The binder covers a mostly helical patch on YfcL, a protein from Chromatiaceae. Nonpolar side chains and exposed glycines make up much of this surface, with charged residues, many of them acidic, around the edges. The binder is a 63-residue minibinder that faces the patch with its second and third helices.

Target sequence, possibly one domain of the protein: MITTAAPEHYIDAVADYFDGLIPEASDDQLFAAGYLRGHFDLAVGNLEVIAEPFDKTQLCNWVEKSLQHAITAGELDSHDQLHVKQLWQQVQAIAA

Starting binder: DEEEDKSIEEEKISLLIELIELIINSGNPKYIPILPFILRTKNDDTAIILIKKFIEIIKKRIQ

The two are predicted to dock like this:
């Protein structure tokens, strides 16, 4: 079986999910989507810089730590935290 | 056509500069992740809509 350096199918599915949100998103939903998408894309970039293969589990763990750090620093109020956390649960559940 | 595409690209670039300046002037790192989202948007018309939306969202939140 040929393995890849990254979980490309999952990453693509996540991108498609975010693209689908744009037409119907409220301002708060769009902020949360953009915020989470940024954390997700940066996590992918950081793992790729390490130059080691990674899977969906490792990627999601990195995103979770990145989000937890930002939340602990007080970046988001409770309303934004709720939207971001709900969206993050949906993104993690995407079957690639 | 090419003339229309150039005008759209110019509008997108101008708006992106405004968004970046707004994020920098806000001094708030929570807005930085929005940039990867915008940059991965391939369709220029969609990107322009998104940039305009984020500019207004951030302006409202700062003020």
């Amino acid at each position: 079986m040929i393995t890849t350096a990254a979980p490309e199918h999952y990453i693509d599915a996540v991108a498609d999910y975010f693209d689908g949100l744009i037409p119907e998103a409220s301002d708060d939903q769009l902020f949360a989507a953009g915020y989470l998408r940024g954390h997700f894309d940066l996590a992918v970039g950081n793992l790729e810089v390490i130059a080691e293969p990674f899977d969906k589990t490792q990627l999601c763990n990195w995103v979770e730590k990145s989000l937890q750090h930002a939340i602990t620093a007080g970046e988001l109020d409770s309303h934004d935290q709720l939207h971001v956390k709900q969206l993050w649960q949906q993104v993690q559940a995407i079957a690639a | 056509d090419e003339e229309e595409d150039k005008s759209i690209e110019e509008e997108k670039i101008s708006l992106l500069i405004e968004l970046i300046e707004l994020i920098i002037n806000s001094g708030n790192p929570k807005y930085i992740p929005i940039l990867p989202f915008i940059l991965r948007t391939k369709n220029d018309d969609t990107a322009i809509i998104l940039i305009k939306k984020f500019i207004e969202i951030i302006k409202k939140r700062i003020q």

All structures and binding effects here come from computer modelling rather than measurement. Each design is made from the best so far, called the working design, and compared with it. Substitutions are always in the binder.

Q: What happens when the starting binder takes F37L and I57E together?

A: Predicted affinity falls sharply, and the starting binder remains the working design. F37, in helix 2, lies against the target's I22, G34 and R37, while I57, in helix 3, meets its D27 and L30. The new complex cannot be modelled reliably. Losing the ring or placing an acid beside D27 could each be costly, but their effects cannot be separated.

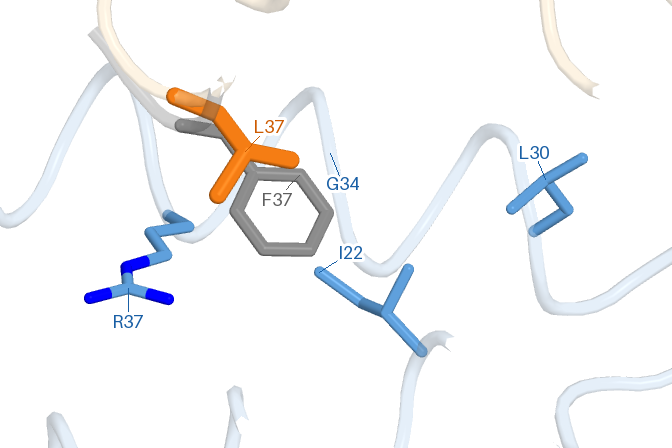
F37L is shown with the target's I22, L30, G34 and R37, with the old side chain gray, the new one orange and target residues blue. Dashes in these pictures mark polar contacts in a single prediction; a bond that most other predictions lack is treated as absent in the text.

Q: How does K30L, in helix 2, fare?

A: It comes out behind in the prediction and is dropped. Leucine keeps the lysine's target neighbours, F31, Y35, E75 and L76, but lacks a positive charge, which may matter near the acidic E75. Nearby contacts also shift: the binder's P33 leaves the target's G38 and H39, while its F37 gains F18 and A33.

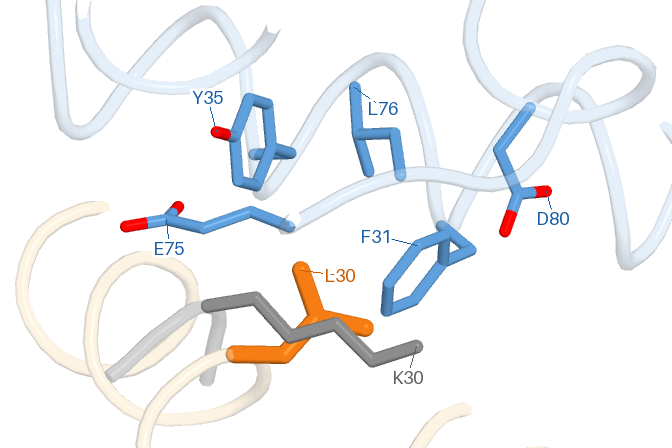
K30L is shown with the target's F31, Y35, E75, L76 and D80.

Q: What does I34K do in the same helix?

A: Predicted affinity drops steeply, so the isoleucine stays. I34 rests against the target's F31, and with lysine the model finds no dependable binding arrangement. A likely reason is the cost of burying a charge against a nonpolar surface.

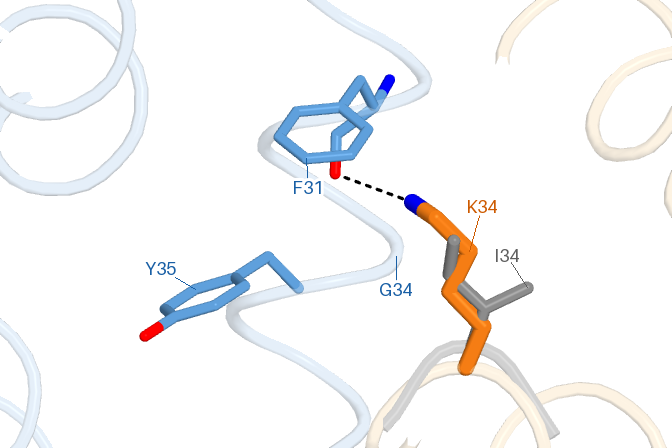
I34K is shown with the target's F31, G34 and Y35.

Q: What about I34L?

A: Predicted affinity rises, and I34L enters the working design. Leucine keeps the contact with the target's F31 and also reaches its G34. Glycine has no side chain, so it leaves a shallow hollow on a helix. Leucine, which branches farther from the backbone than isoleucine, seems to fit that hollow better.

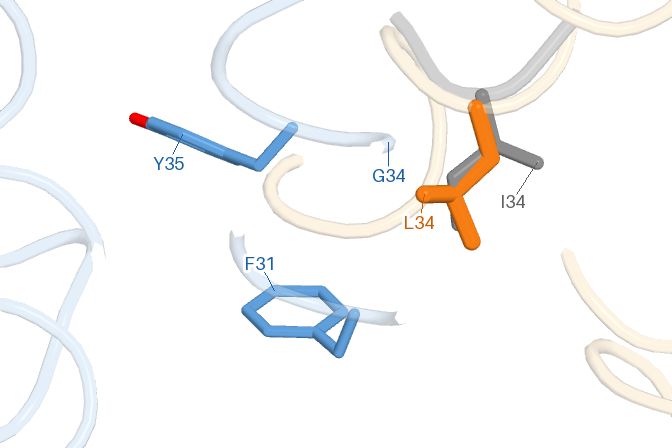
I34L is shown with the target's F31, G34 and Y35.

Q: What follows from P33Q in helix 2 with L50A in helix 3?

A: The prediction is about level, and neither is kept. Glutamine retains the proline's contacts with the target's Y35 and H39, loses G38, and hydrogen-bonds to the H39 backbone. The short alanine still touches the target's I22 but no longer L30. With small contact changes elsewhere too, gains and losses may be cancelling.

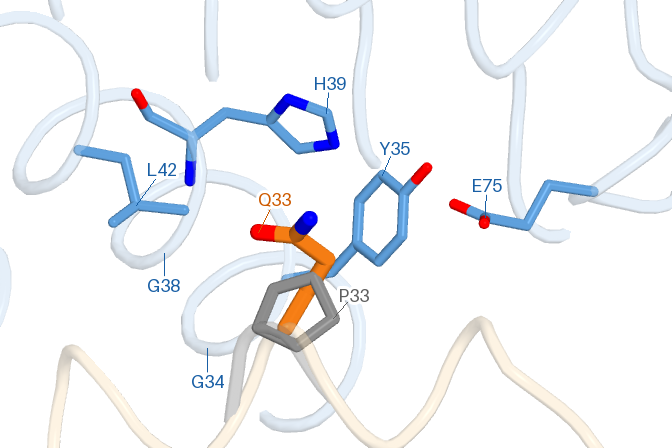
P33Q is shown with the target's G34, Y35, G38, H39 and E75.

Q: How do K30R and F54W perform together?

A: The pair comes out far behind in the prediction and is discarded. In the working design, K30 now forms a salt bridge with the target's D80. Arginine keeps that bridge and the F31 contact, giving up L76 for a contact and backbone hydrogen bond with E75. In helix 3, tryptophan adds the target's G34 to the phenylalanine's contact with L30, while the binder's L50 loses I22. Crowding is possible, but the contacts do not explain so large a fall.

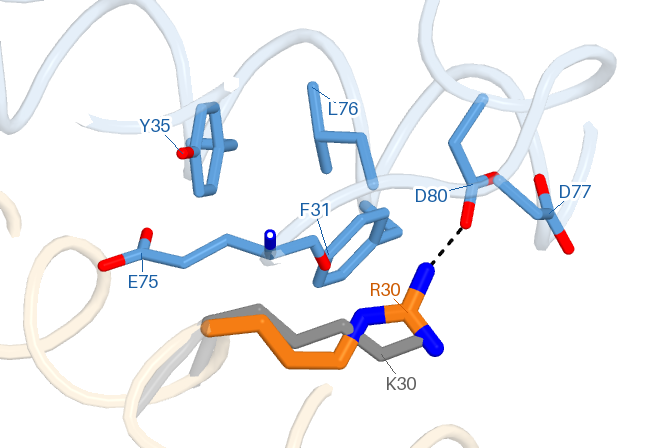
K30R is shown with the target's F31, E75, L76 and D80.

Q: What is the effect of P36F with K53R?

A: This design comes out ahead in the prediction, and both substitutions are carried forward. In helix 2, phenylalanine covers the target's G38, as proline does, and extends to L42. In helix 3, arginine keeps the lysine's contact with the target's L30, adding a salt bridge to D27 and a hydrogen bond to the A25 backbone. Both a wider nonpolar contact and new polar bonds could help, so neither substitution gets sole credit.

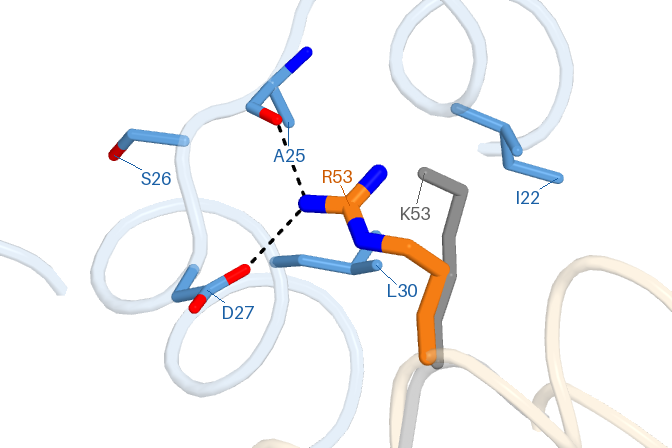
K53R is shown with the target's A25, S26, D27 and L30.

Q: How does K60R, near the end of helix 3, compare?

A: Predicted affinity is essentially unchanged, and the lysine stays. Either side chain forms a salt bridge with the target's D27, so arginine appears to offer nothing new.

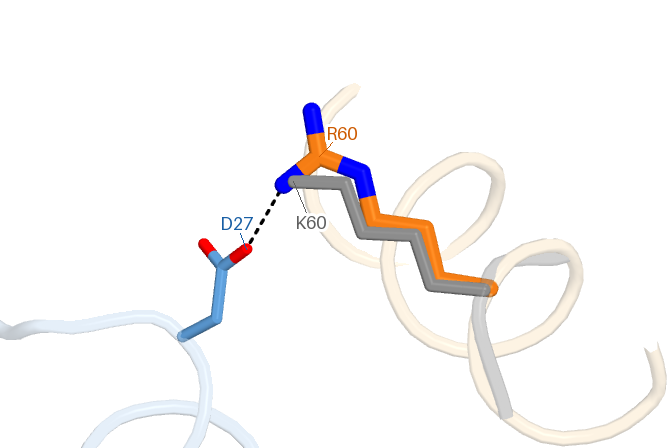
K60R is shown with the target's D27.

Q: What does I57V do, one helical turn earlier?

A: Predicted affinity falls, and I57 is retained. Valine, one carbon smaller, still touches the target's D27 but no longer reaches L30. Helix 2 also loses contacts with the target's F18, A33 and G38. The isoleucine's reach may help seat both helices.

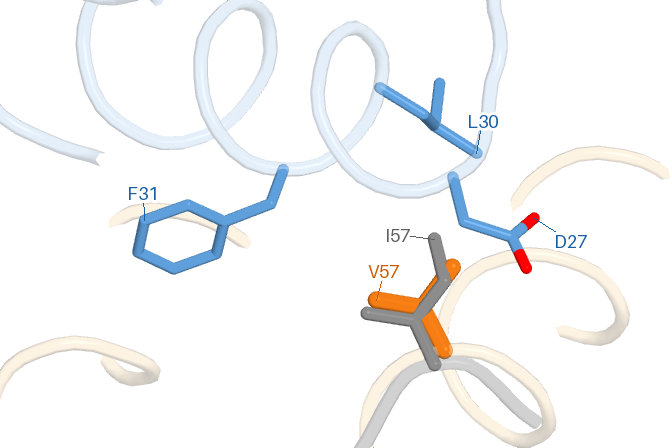
I57V is shown with the target's D27, L30 and F31.

Q: What happens with R53Y?

A: It lands far behind in the prediction, so the arginine stays. Tyrosine lies against the target's I22 and L30 but makes neither the D27 salt bridge nor the A25 backbone hydrogen bond. The binder's F37 also loses the target's F18, I22 and A33. The ring probably both sacrifices useful polar bonds and disturbs the packing beside it.

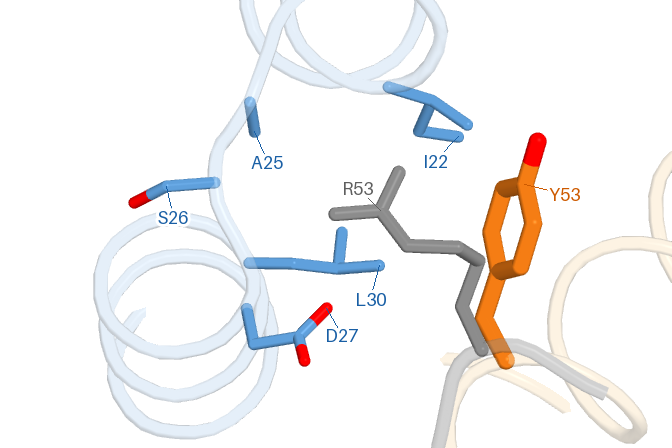
R53Y is shown with the target's I22, A25, D27 and L30.

Q: How does Y31F, in helix 2, affect the interface?

A: The prediction hardly moves, and the substitution is not adopted. Both rings touch the target's own F31, which suggests that the tyrosine's hydroxyl contributes little.

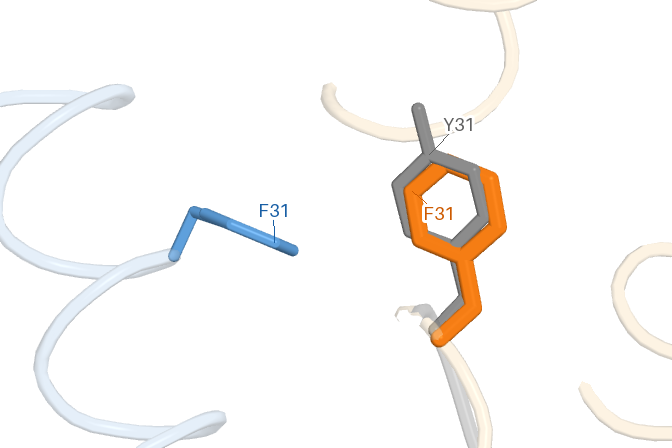
The binder's Y31F is shown with the target's F31.

Q: What is the result of K60Y?

A: Predicted affinity holds about steady, and K60 remains. Tyrosine gives up the salt bridge with the target's D27 and finds no lasting contact in return. That bridge seems dispensable, perhaps because it is exposed to water and the binder's R53 already pairs with D27.

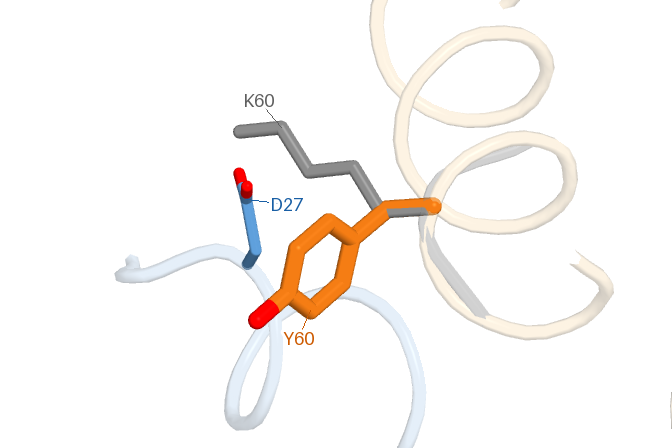
K60Y is shown with the target's D27.

Q: What do P33V and I57R do in combination?

A: Predicted affinity falls a long way, and both are dropped. Valine matches the proline's contacts with the target's Y35 and G38. Arginine leaves the isoleucine's place against D27 and L30, instead touching the target's F31 and forming salt bridges with D28 and D80. Meanwhile, the binder's K30 loses F31 and L76, and its K60 loses D27. Giving up L30 would fit the I57V result, though P33V may contribute. New salt bridges are no guarantee of a better prediction.

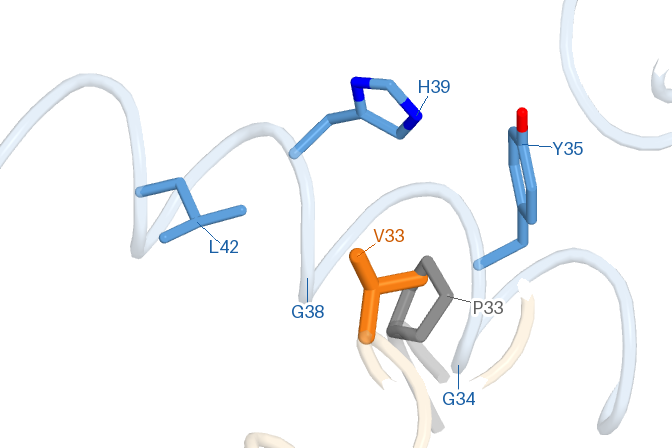
P33V is shown with the target's G34, Y35, G38 and H39.

Q: How does F37W fare?

A: Predicted affinity rises, and F37W joins the working design. Tryptophan keeps all of the phenylalanine's current target neighbours, F18, I22, A33, G34 and R37, and extends to L30. It also hydrogen-bonds to the target's D19, something phenylalanine's ring cannot do. Fuller packing and that bond plausibly explain the gain. The binder's R40 also no longer sits close to the like-charged target R37.

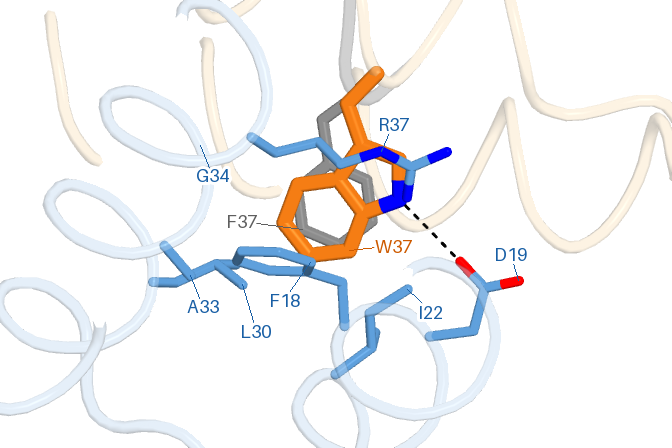
F37W is shown with the target's F18, D19, I22, L30, A33, G34 and R37.

Q: What does T41V do in the loop after helix 2?

A: The two come out about even in the prediction, and the threonine stays. It has no consistent target contact, and valine only grazes the target's D19. The binder's R40 returns to the target's R37 without an evident penalty. Position 41 seems too peripheral for this swap to matter.

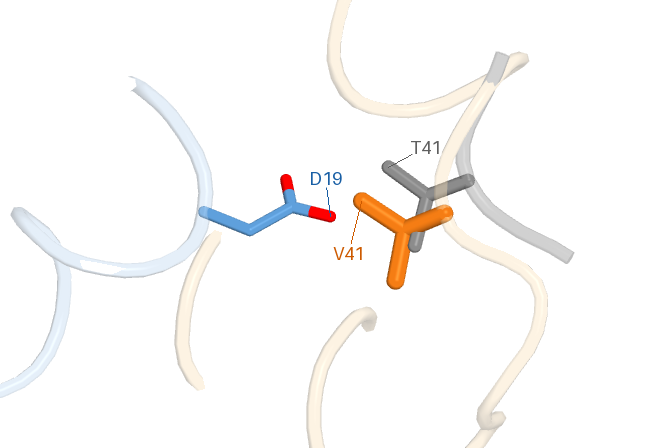
T41V is shown with the target's D19.

Q: What does Y31F do now that the binder carries W37?

A: Predicted affinity again stays much the same, and Y31 is kept. Either ring still meets the target's F31, so the hydroxyl appears unimportant in this setting too.

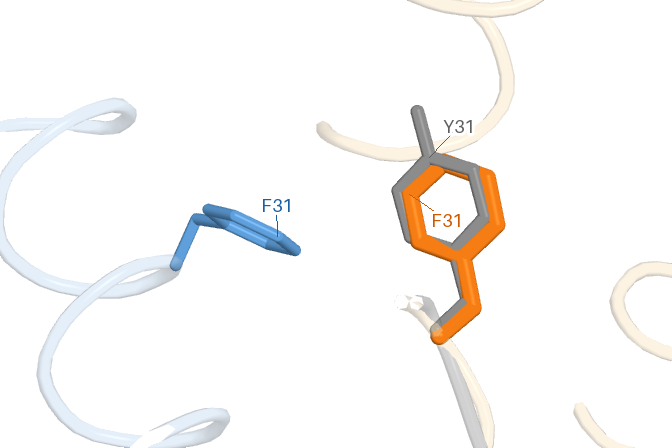
The binder's Y31F is shown beside the target's F31.

Q: How does F36I compare?

A: It roughly ties in the prediction, leaving F36 in place. Isoleucine covers the target's G38 and L42, as phenylalanine does, and also touches D41. A sizeable nonpolar side chain seems to serve here whether or not it is aromatic.

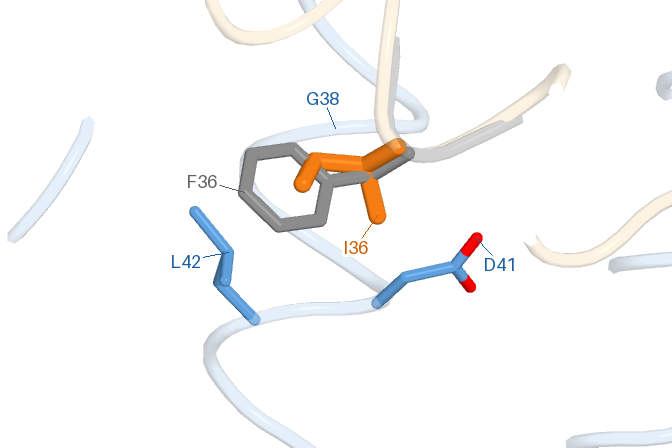
F36I is shown with the target's G38, D41 and L42.

Q: What comes of R61Y, at the end of helix 3?

A: There is little change in predicted affinity, and the arginine is retained. R61 forms salt bridges with the target's D28 and D80 and leans on its F31. Tyrosine preserves the F31 contact and hydrogen-bonds to D28. Either these compensate or the salt bridges add little.

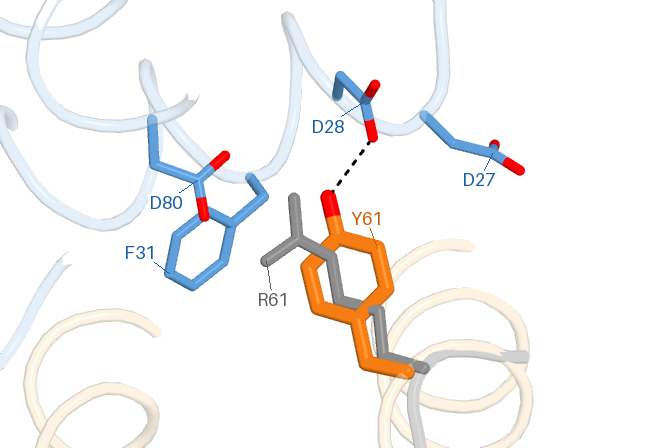
R61Y is shown with the target's D28, F31 and D80.

Q: What happens when W37V is paired with R61S?

A: The design comes out far behind in the prediction, and neither substitution is kept. Valine touches only the target's G34 and R37, losing F18, I22, L30, A33 and the hydrogen bond to D19. Serine keeps none of the arginine's contacts with D28, D80 and F31. Emptying the tryptophan's site would fit the F37W result, but the share due to R61S is unknown.

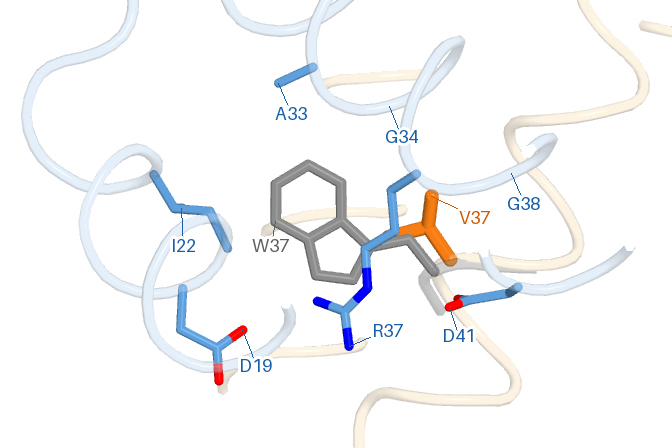
W37V is shown with the target's D19, I22, A33, G34 and R37.

The best design overall carries I34L, P36F, F37W and K53R. It comes out far ahead of the starting binder in the prediction, and its interface is modelled with confidence.

Final binder: DEEEDKSIEEEKISLLIELIELIINSGNPKYIPLLFWILRTKNDDTAIILIKRFIEIIKKRIQ

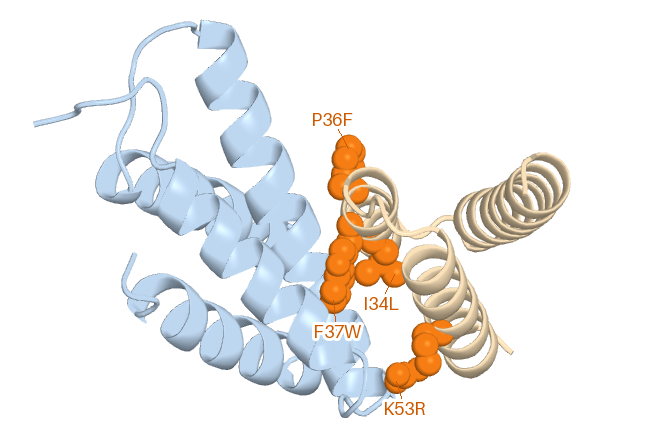
The whole final complex is shown with the target pale blue, the binder pale orange and the side chains that differ from the start as orange spheres.

On this target, the predictions favor close nonpolar packing in the centre, supported by well-placed polar bonds. Binder position 37 does best with tryptophan, which spans the surface around the target's F18, I22, L30 and G34 and bonds to D19. Position 34 suits leucine against the target's F31 and G34, and position 57 suits isoleucine, long enough to reach L30. Arginine at 53 ties the binder to D27 and the A25 backbone. Lysine is the best residue tried at binder position 30, and either phenylalanine or isoleucine at 36 covers the target's L42.

The edges are more forgiving in the models, with little difference among the residues tried singly at binder positions 31, 41, 60 and 61. The predictions argue against lysine at 34, leucine at 30, tyrosine at 53 and valine at 57. Smaller side chains at 37 and charged ones at 57 also look best avoided, although that evidence comes only from paired substitutions.